Side-chain changes in a minibinder against a putative DNA-binding protein

A lone tryptophan near the N terminus marked the site on the target, a putative DNA-binding protein from Hyphomicrobiales. The binder was a helical miniprotein of 94 residues. Nothing was measured in a lab: the structures were predicted, and each outcome was judged from the computed interface.

Target sequence: MQTINWNKAAIRKVSVRLDGHATSFSLEQPFLDILKTMAQNRKIAFARLVAQIDESRPAHINLSSALRLAVLESLTKHIASPAVNH

Starting design: SAREEIMALILGLVQHFIAEDMRQSPWKMSKTQYAQLKSLLKKLRGALPKMKGISKKNRKKLEKMIKDTEDLLEKVLKEQEEKDKAERAANGGN

Predicted structure:
């Protein structure tokens, strides 16, 4: 069983265009990678997924935190699934 | 197993989120965010005994990871509360 080596995880500043407006956020590479995979699985653009999360987040939670929570919730659903592994 | 690897990944991400981002963020983690992370860890703690095909050794490793993550979250919450209390005392001049 492996844990992530966070000594090499870089915090990345990312910019996306939301509703014609440039928005930036900071996110660790492992979170960013999973978020991109989530967009691919939903067959939507990465910026579109970020926009959806931004629109649904409570006002007191900043975008980076909302994105991290969305990643964690997505992964947690895989734990609860009784589905056969592929 | 895939579920063991996913749980370990989740715990590693949560530990990093708590330890790195919250210390560096200009915004405090809200009570709602703490509650959400606490609820997530509770779900993991409840799911672990129900996972099949996990060795006793790996189960203990995941149990320790969950406890370590819960302890880290509580520590950060207490530190933020102590920082807030100190800031109010300094600003109040009492």
């Amino acid at each position: 069983m492996q844990t992530i080596n966070w000594n090499k995880a870089a915090i990345r500043k990312v910019s996306v265009r939301l509703d014609g407006h440039a928005t930036s956020f900071s996110l660790e590479q492992p979170f960013l990678d999973i978020l991109k995979t989530m967009a691919q699985n939903r067959k939507i653009a990465f910026a579109r997924l970020v926009a959806q999360i931004d629109e649904s987040r409570p006002a007191h939670i900043n975008l980076s935190s909302a994105l991290r929570l969305a990643v964690l919730e997505s992964l947690t659903k895989h734990i609860a699934s009784p589905a056969v592994n592929h | 197993s895939a579920r063991e690897e996913i749980m370990a990944l989740i715990l590693g991400l949560v530990q990093h989120f708590i330890a790195e981002d919250m210390r560096q963020s200009p915004w405090k983690m809200s009570k709602t965010q703490y509650a959400q992370l606490k609820s997530l860890l509770k779900k993991l703690r409840g799911a672990l005994p129900k996972m099949k095909g996990i060795s006793k050794k790996n189960r203990k490793k995941l149990e320790k990871m969950i406890k370590d993550t819960e302890d880290l979250l509580e520590k950060v919450l207490k530190e933020q509360e102590e920082k807030d209390k100190a800031e109010r005392a300094a600003n109040g001049g009492n």

The binder's first helix supplied most of the starting interface, reaching the target's N-terminal loop around W6, the strand residue E28, and helical residues including F31, L69, L72, L75 and I79. The second helix met the target around S65, L72 and T76, and the third reached its M1. Each mutant was made from, and compared with, the best design so far, initially the starting design.

With I6L and F17D, both in the first helix, predicted binding was weaker. Binder I6 had rested on target I79, and F17 against S65, R68, L69 and L72. The mutant could not be placed reliably, but trading a large ring for a short carboxylate beside those leucines seemed a likelier cause than the conservative change at position 6.

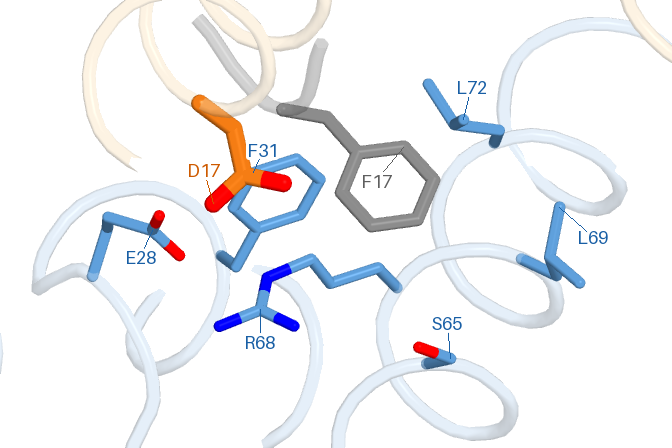
F17D, overlaid on the earlier pose, with the old side chain gray, the new one orange, and target residues including S65, R68, L69 and L72 blue. Dashes in these pictures mark polar contacts in a single prediction; the discussion ignores those that don't recur across predictions.

H16F with A47G weakened predicted binding. Binder H16 had lain against target W6 and E28, hydrogen-bonding to the glutamate, while A47 in the second helix only grazed I79. No dependable complex emerged. Phenylalanine cannot make that hydrogen bond, and glycine tends to loosen a helix, so either could have contributed.

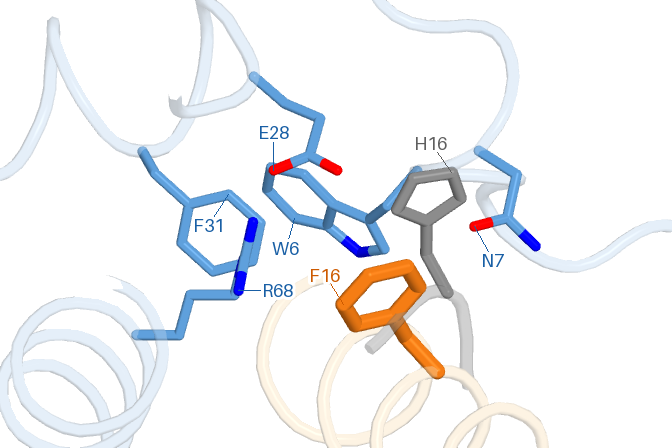
H16F beside target W6, E28 and F31.

The mutant carrying E4Y, L13D and L40F was predicted to bind more weakly, and its position on the target was uncertain. Binder E4 had no persistent partner, but L13 had nestled among target I4, W6, F31 and L72, and L40 had reached L72 from the second helix. Burying aspartate in that nonpolar cluster was probably costly, although the bulkier F40 may also have fitted poorly.

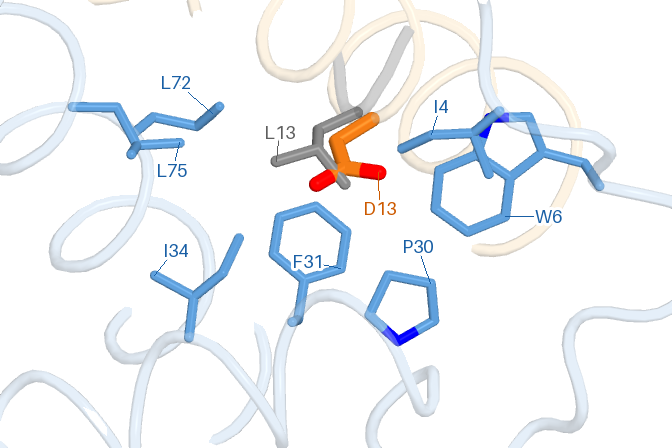
L13D, overlaid on the earlier pose, among target I4, W6, F31 and L72.

Pairing I10H with G12V gave weaker predicted binding and no trustworthy arrangement of the chains. Binder I10 had touched target L75, and G12 had made a backbone hydrogen bond to target W6. Histidine may have been an awkwardly shaped neighbour for the leucine, and a branched valine could have obstructed the close approach that glycine allowed.

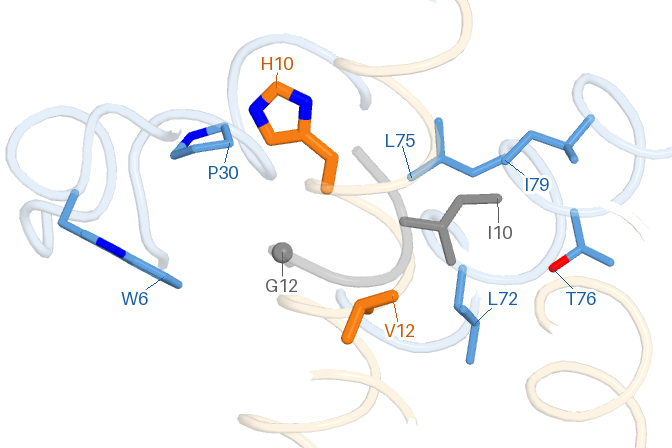
I10H and G12V with target W6, L72, L75 and I79.

L9W and K43H together also made predicted binding weaker. Binder L9 had bridged target I4 and L75, while K43 in the second helix had leaned on T76. The new contacts could not be established, though an indole might have been too large for the space that leucine filled between the target's loop and helix.

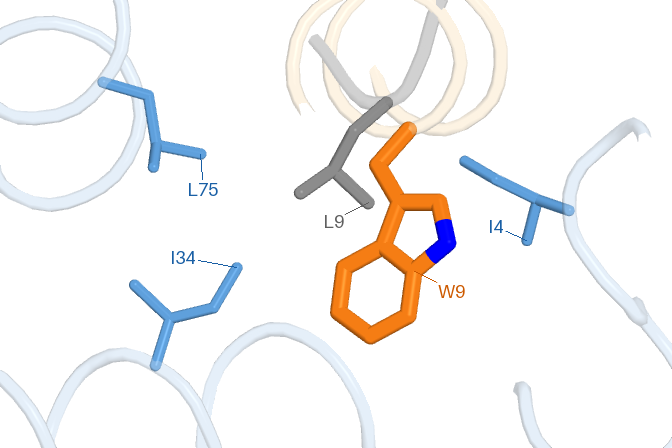
L9W near target I4, I34 and L75.

For A2E, M7Y and L13R, all in the first helix, the prediction was weaker binding, with no well-defined complex. Binder A2 had made no lasting contact, and M7 had touched target I79. Arginine at 13 was the main suspect: like the earlier aspartate, it put a charge where leucine had met target I4, W6, F31 and L72.

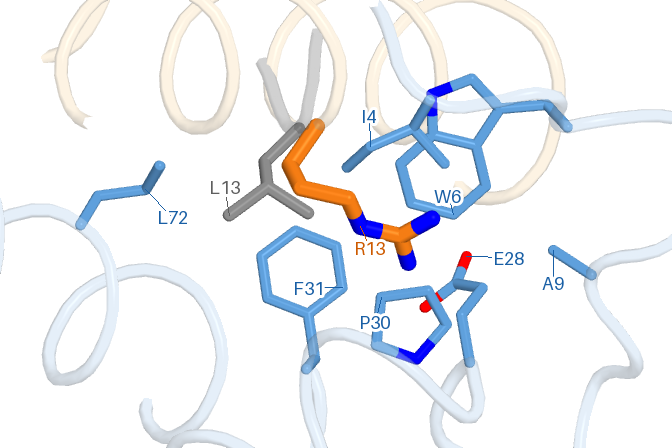
L13R, overlaid on the earlier pose, with target I4, W6, F31 and L72.

Combining G12L and H16D weakened predicted binding and left the binder's placement unresolved. Both original residues had engaged target W6. Leucine added bulk where the binder's backbone had made a hydrogen bond, and aspartate replaced the partner of target E28 with a like charge, so crowding and repulsion were both plausible.

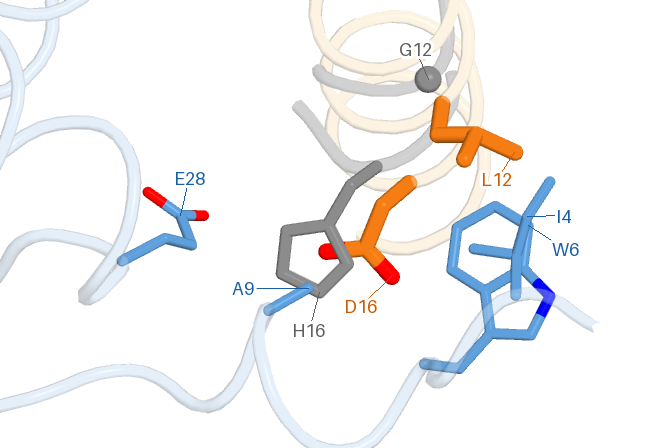
H16D and G12L beside target I4, W6 and E28.

H16Y, F17I and L62G left predicted binding about the same, and were not kept. Binder Y16 preserved the contact with target W6 and the hydrogen bond to E28, and also reached F31. I17 touched target F31 and R68 but gave up S65, L69 and L72, while position 62 in the third helix still only brushed M1. Elsewhere, binder M7 and N58 engaged target M1, and L40 reached T76. These gains may have offset the loss of the ring at 17.

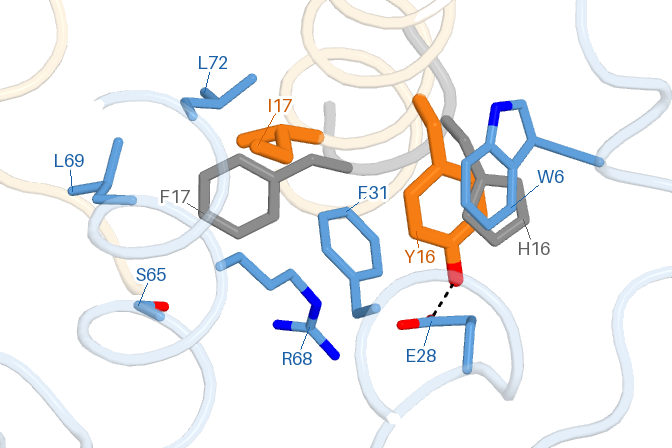
H16Y and F17I with target W6, E28, F31 and R68.

With R3I, F17M and D21Y, predicted binding became weaker. Binder R3 had skimmed target H78, I79 and S81, and D21, at the other end of the first helix, had lightly touched S65. No reliable complex was obtained. Flexible methionine may have covered target L69 and L72 less well than phenylalanine, or tyrosine may have been too bulky beside S65.

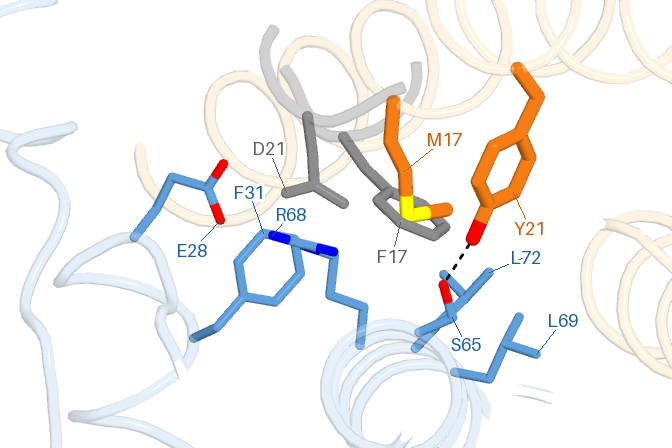
F17M and D21Y near target S65, R68, L69 and L72.

The L40S and K61Y mutant was expected to bind more weakly, and its contacts could not be assigned. Binder L40 had covered target L72 from the second helix, and K61 had lain along target M1 from the third. Serine probably left part of L72 uncovered, though the tyrosine could have shared the blame.

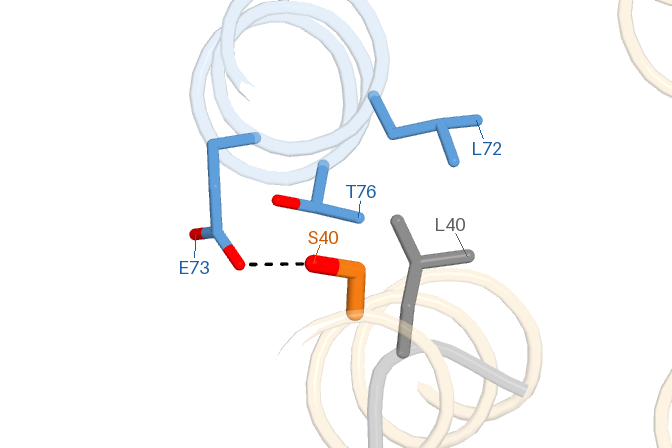
L40S opposite target L72, E73 and T76.

E4L paired with D21Y gave weaker predicted binding, again without a settled placement. Binder E4 had no regular contact and D21 only a marginal one with target S65, so the old contacts explained little. The recurrence of D21Y cast suspicion on the tyrosine without isolating it.

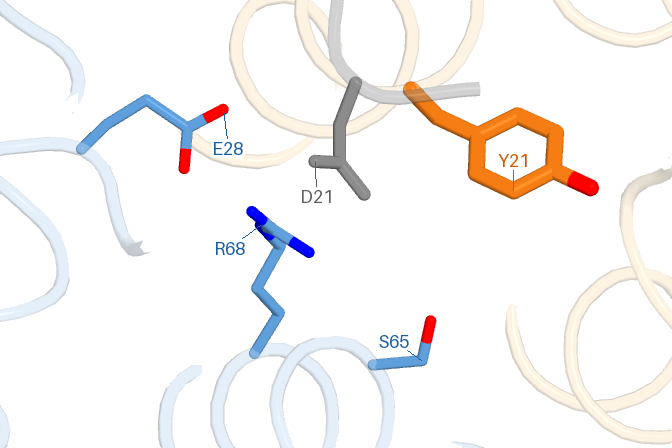
D21Y, overlaid on the earlier pose, with target E28, S65 and R68.

E5N and I10T, both in the first helix, made predicted binding stronger, and this mutant became the best design so far. Binder E5 had lacked a consistent partner, whereas N5 just reached target M1 and Q2. T10 kept the contact with target L75, perhaps because threonine, unlike the histidine tried earlier, shares the beta-branched shape of isoleucine. Binder L40 also extended onto target T76. These modest changes in contact did not clearly account for the gain.

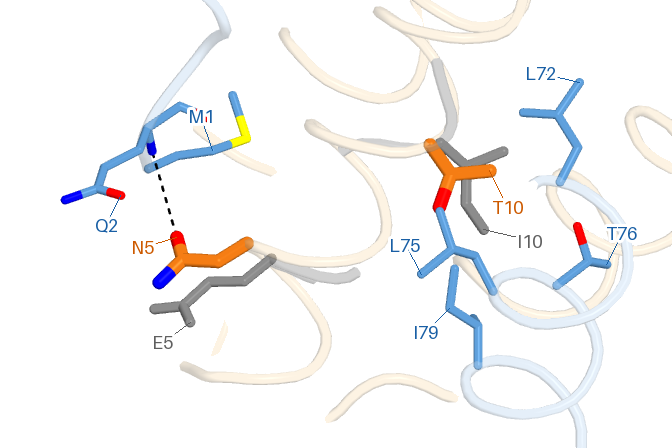
I10T and E5N with target M1, Q2, L75 and T76.

Adding V14A and L40R made predicted binding far weaker, and no credible complex remained. Binder V14 and L40 had converged on target L72 from the first and second helices, with L40 also covering T76. Shrinking one side chain and putting a charge on the other probably disrupted the nonpolar cover over that leucine, with arginine the more drastic change.

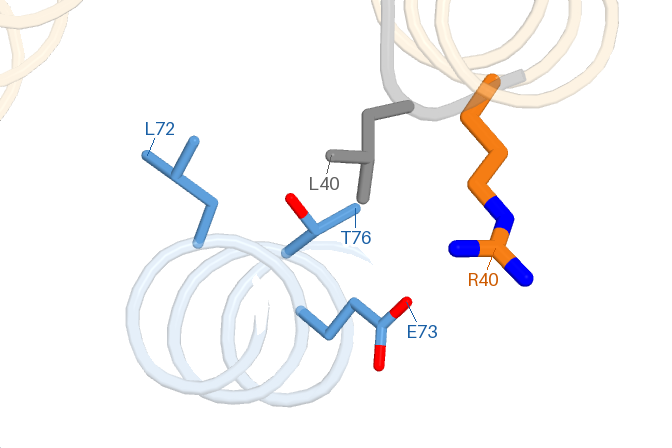
L40R, overlaid on the earlier pose, against target L72, E73 and T76.

With I6L, H16I and Q36I, predicted binding was stronger, and all three substitutions were carried forward. Binder L6 retained target I79 and added H78. I16 lay against target E28 and F31, giving up the contact with W6 and the hydrogen bond to the glutamate. In the second helix, Q36 had only grazed target L69 and E73, whereas I36 settled onto L69. Elsewhere, binder T10 reached target I79, L13 reached P30 and Q33 hydrogen-bonded to S65, while L9 lost I4. The added nonpolar contact plausibly outweighed what was given up at 16, but no single substitution could be credited.

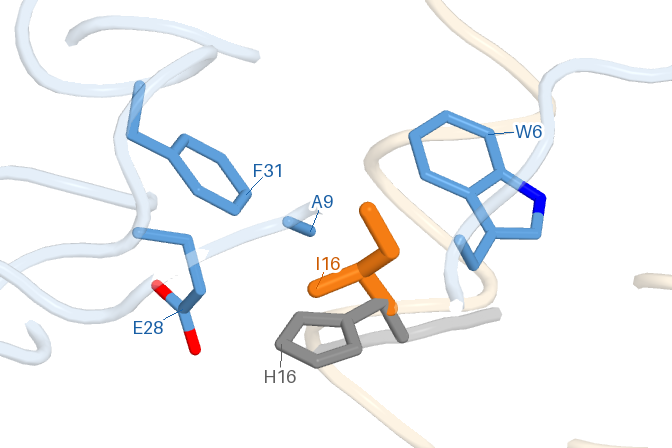
H16I among target W6, A9, E28 and F31.

V14A with K61E made little difference to predicted binding, and neither was kept. Alanine at 14 still touched target L72, and position 61 had no persistent contact in this background as either lysine or glutamate. Binder T10 slipped off target I79, and Q33 lost its hydrogen bond to S65. The tolerance of alanine here pointed to L40R as the main cause of the earlier large loss, although the two backgrounds differed.

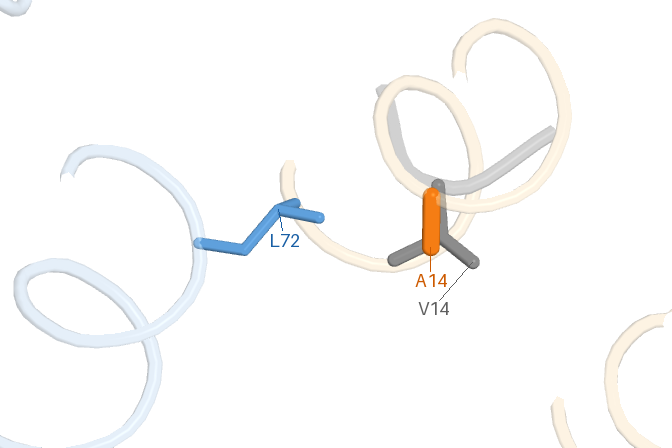
V14A beside target L72.

The mutant with V14M and L37I was predicted to bind more strongly and took over as the best design so far. Both positions kept their partners, M14 on target L72 and I37 on L69. The new contacts lay elsewhere along the binder's second helix, where M29 met target H60 and I61 and A47 met A80. Meanwhile binder T10 lost target I79, and Q33 lost I61. Reshaping the side chains over the two leucines may have let the second helix lie more closely along the target.

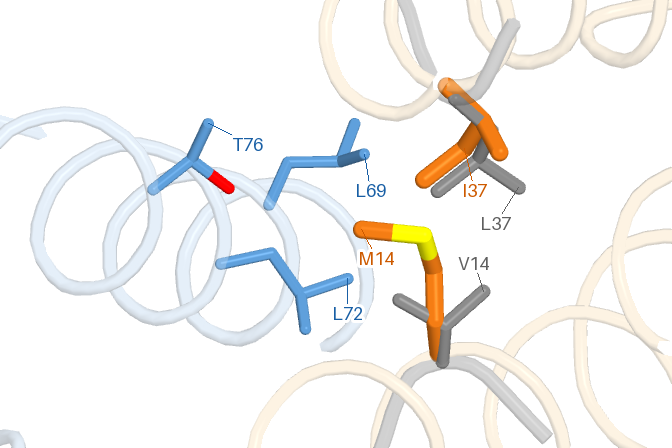
L37I and V14M with target L69, L72 and T76.

L6W and I16H strengthened predicted binding, and both were retained. The binder's new tryptophan spanned target L75 as well as H78 and I79, a broader patch than leucine had covered. Histidine, the original residue at 16, lay against target W6, E28 and F31 and restored the hydrogen bond to E28, where isoleucine had by then touched only the glutamate. Binder L13 exchanged target P30 for W6. Both substitutions could have helped, one by burying more surface and the other by giving a carboxylate a polar partner.

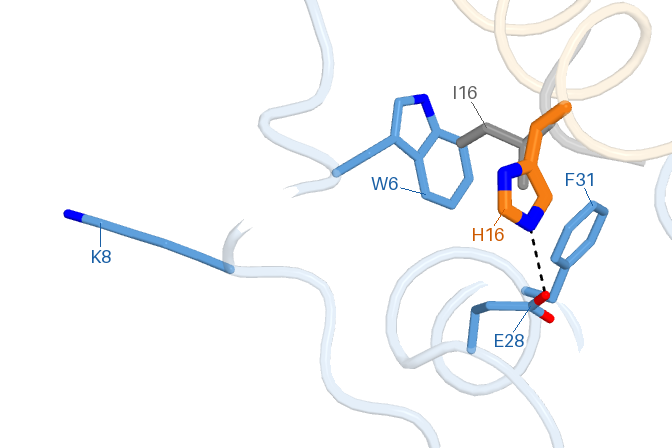
I16H among target W6, K8, E28 and F31.

For R3E with D21E, predicted binding was weaker, and the pair was dropped. Binder R3 had by this stage hydrogen-bonded to the backbone of target I79, and glutamate made no lasting contact in its place. D21 had rested on target S65, hydrogen-bonded to it and formed a salt bridge with R68; E21 kept only the hydrogen bond, suggesting that the extra methylene misplaced the charge. Binder F17 gained target S65, and Q33 traded its hydrogen bond to S65 for contact with I61, but K28 lost H60 and M29 lost I61. The polar losses at both ends of the first helix were the likeliest explanation.

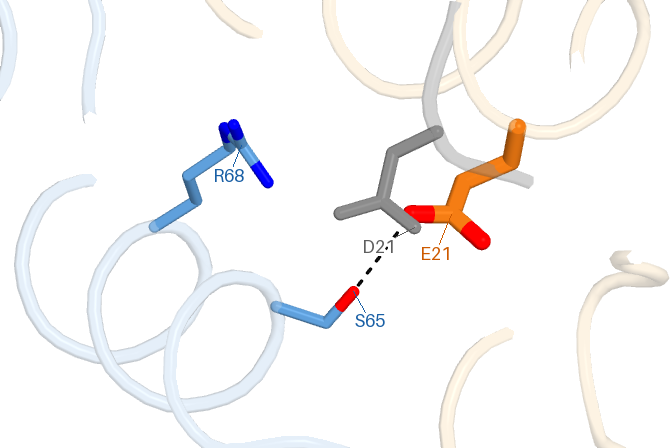
D21E beside target S65 and R68.

The best design overall was the one produced by L6W and I16H. It differed from the start by E5N, I6W, I10T, V14M, Q36I and L37I, with position 16 back at histidine. Its predicted binding was far stronger than that of the starting design, and its interface was modelled with confidence.

Final design: SARENWMALTLGLMQHFIAEDMRQSPWKMSKTQYAIIKSLLKKLRGALPKMKGISKKNRKKLEKMIKDTEDLLEKVLKEQEEKDKAERAANGGN

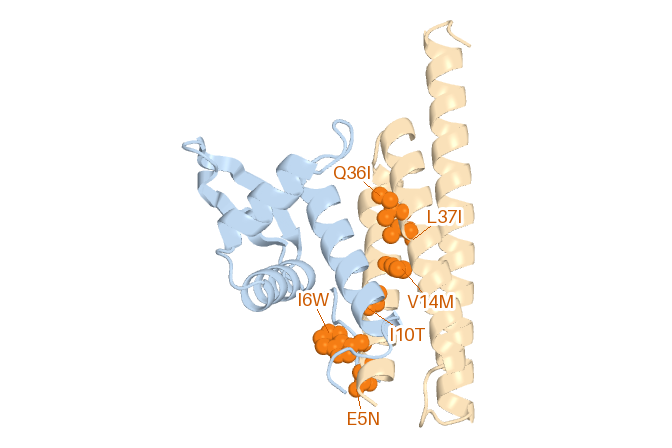
The final complex, with the target pale blue, the binder pale orange, and the side chains that differ from the start as orange spheres.

Taken together, the predictions favored a binder that covered the target's helical stripe of L69, L72, L75 and I79 with mostly nonpolar side chains from two helices. On the binder's first helix, that meant a large aromatic at 6, a compact beta-branched threonine at 10, methionine at 14 and phenylalanine at 17, with leucines at 9 and 13 reaching toward the target's N-terminal loop. On the second, it meant isoleucines at 36 and 37 over target L69 and leucine at 40 over L72 and T76.

Around that core, the favored design placed a few polar groups: binder H16 against target W6 and hydrogen-bonded to E28, a short aspartate at 21 for target S65 and R68, and arginine at 3 for the backbone of target I79. Because substitutions always came in groups, each preference remained an inference. With that caution, the predictions argued against a charge at binder positions 13, 17 or 40, serine at 40, an acid at 16 facing target E28, and added bulk at 9, 12 or 21.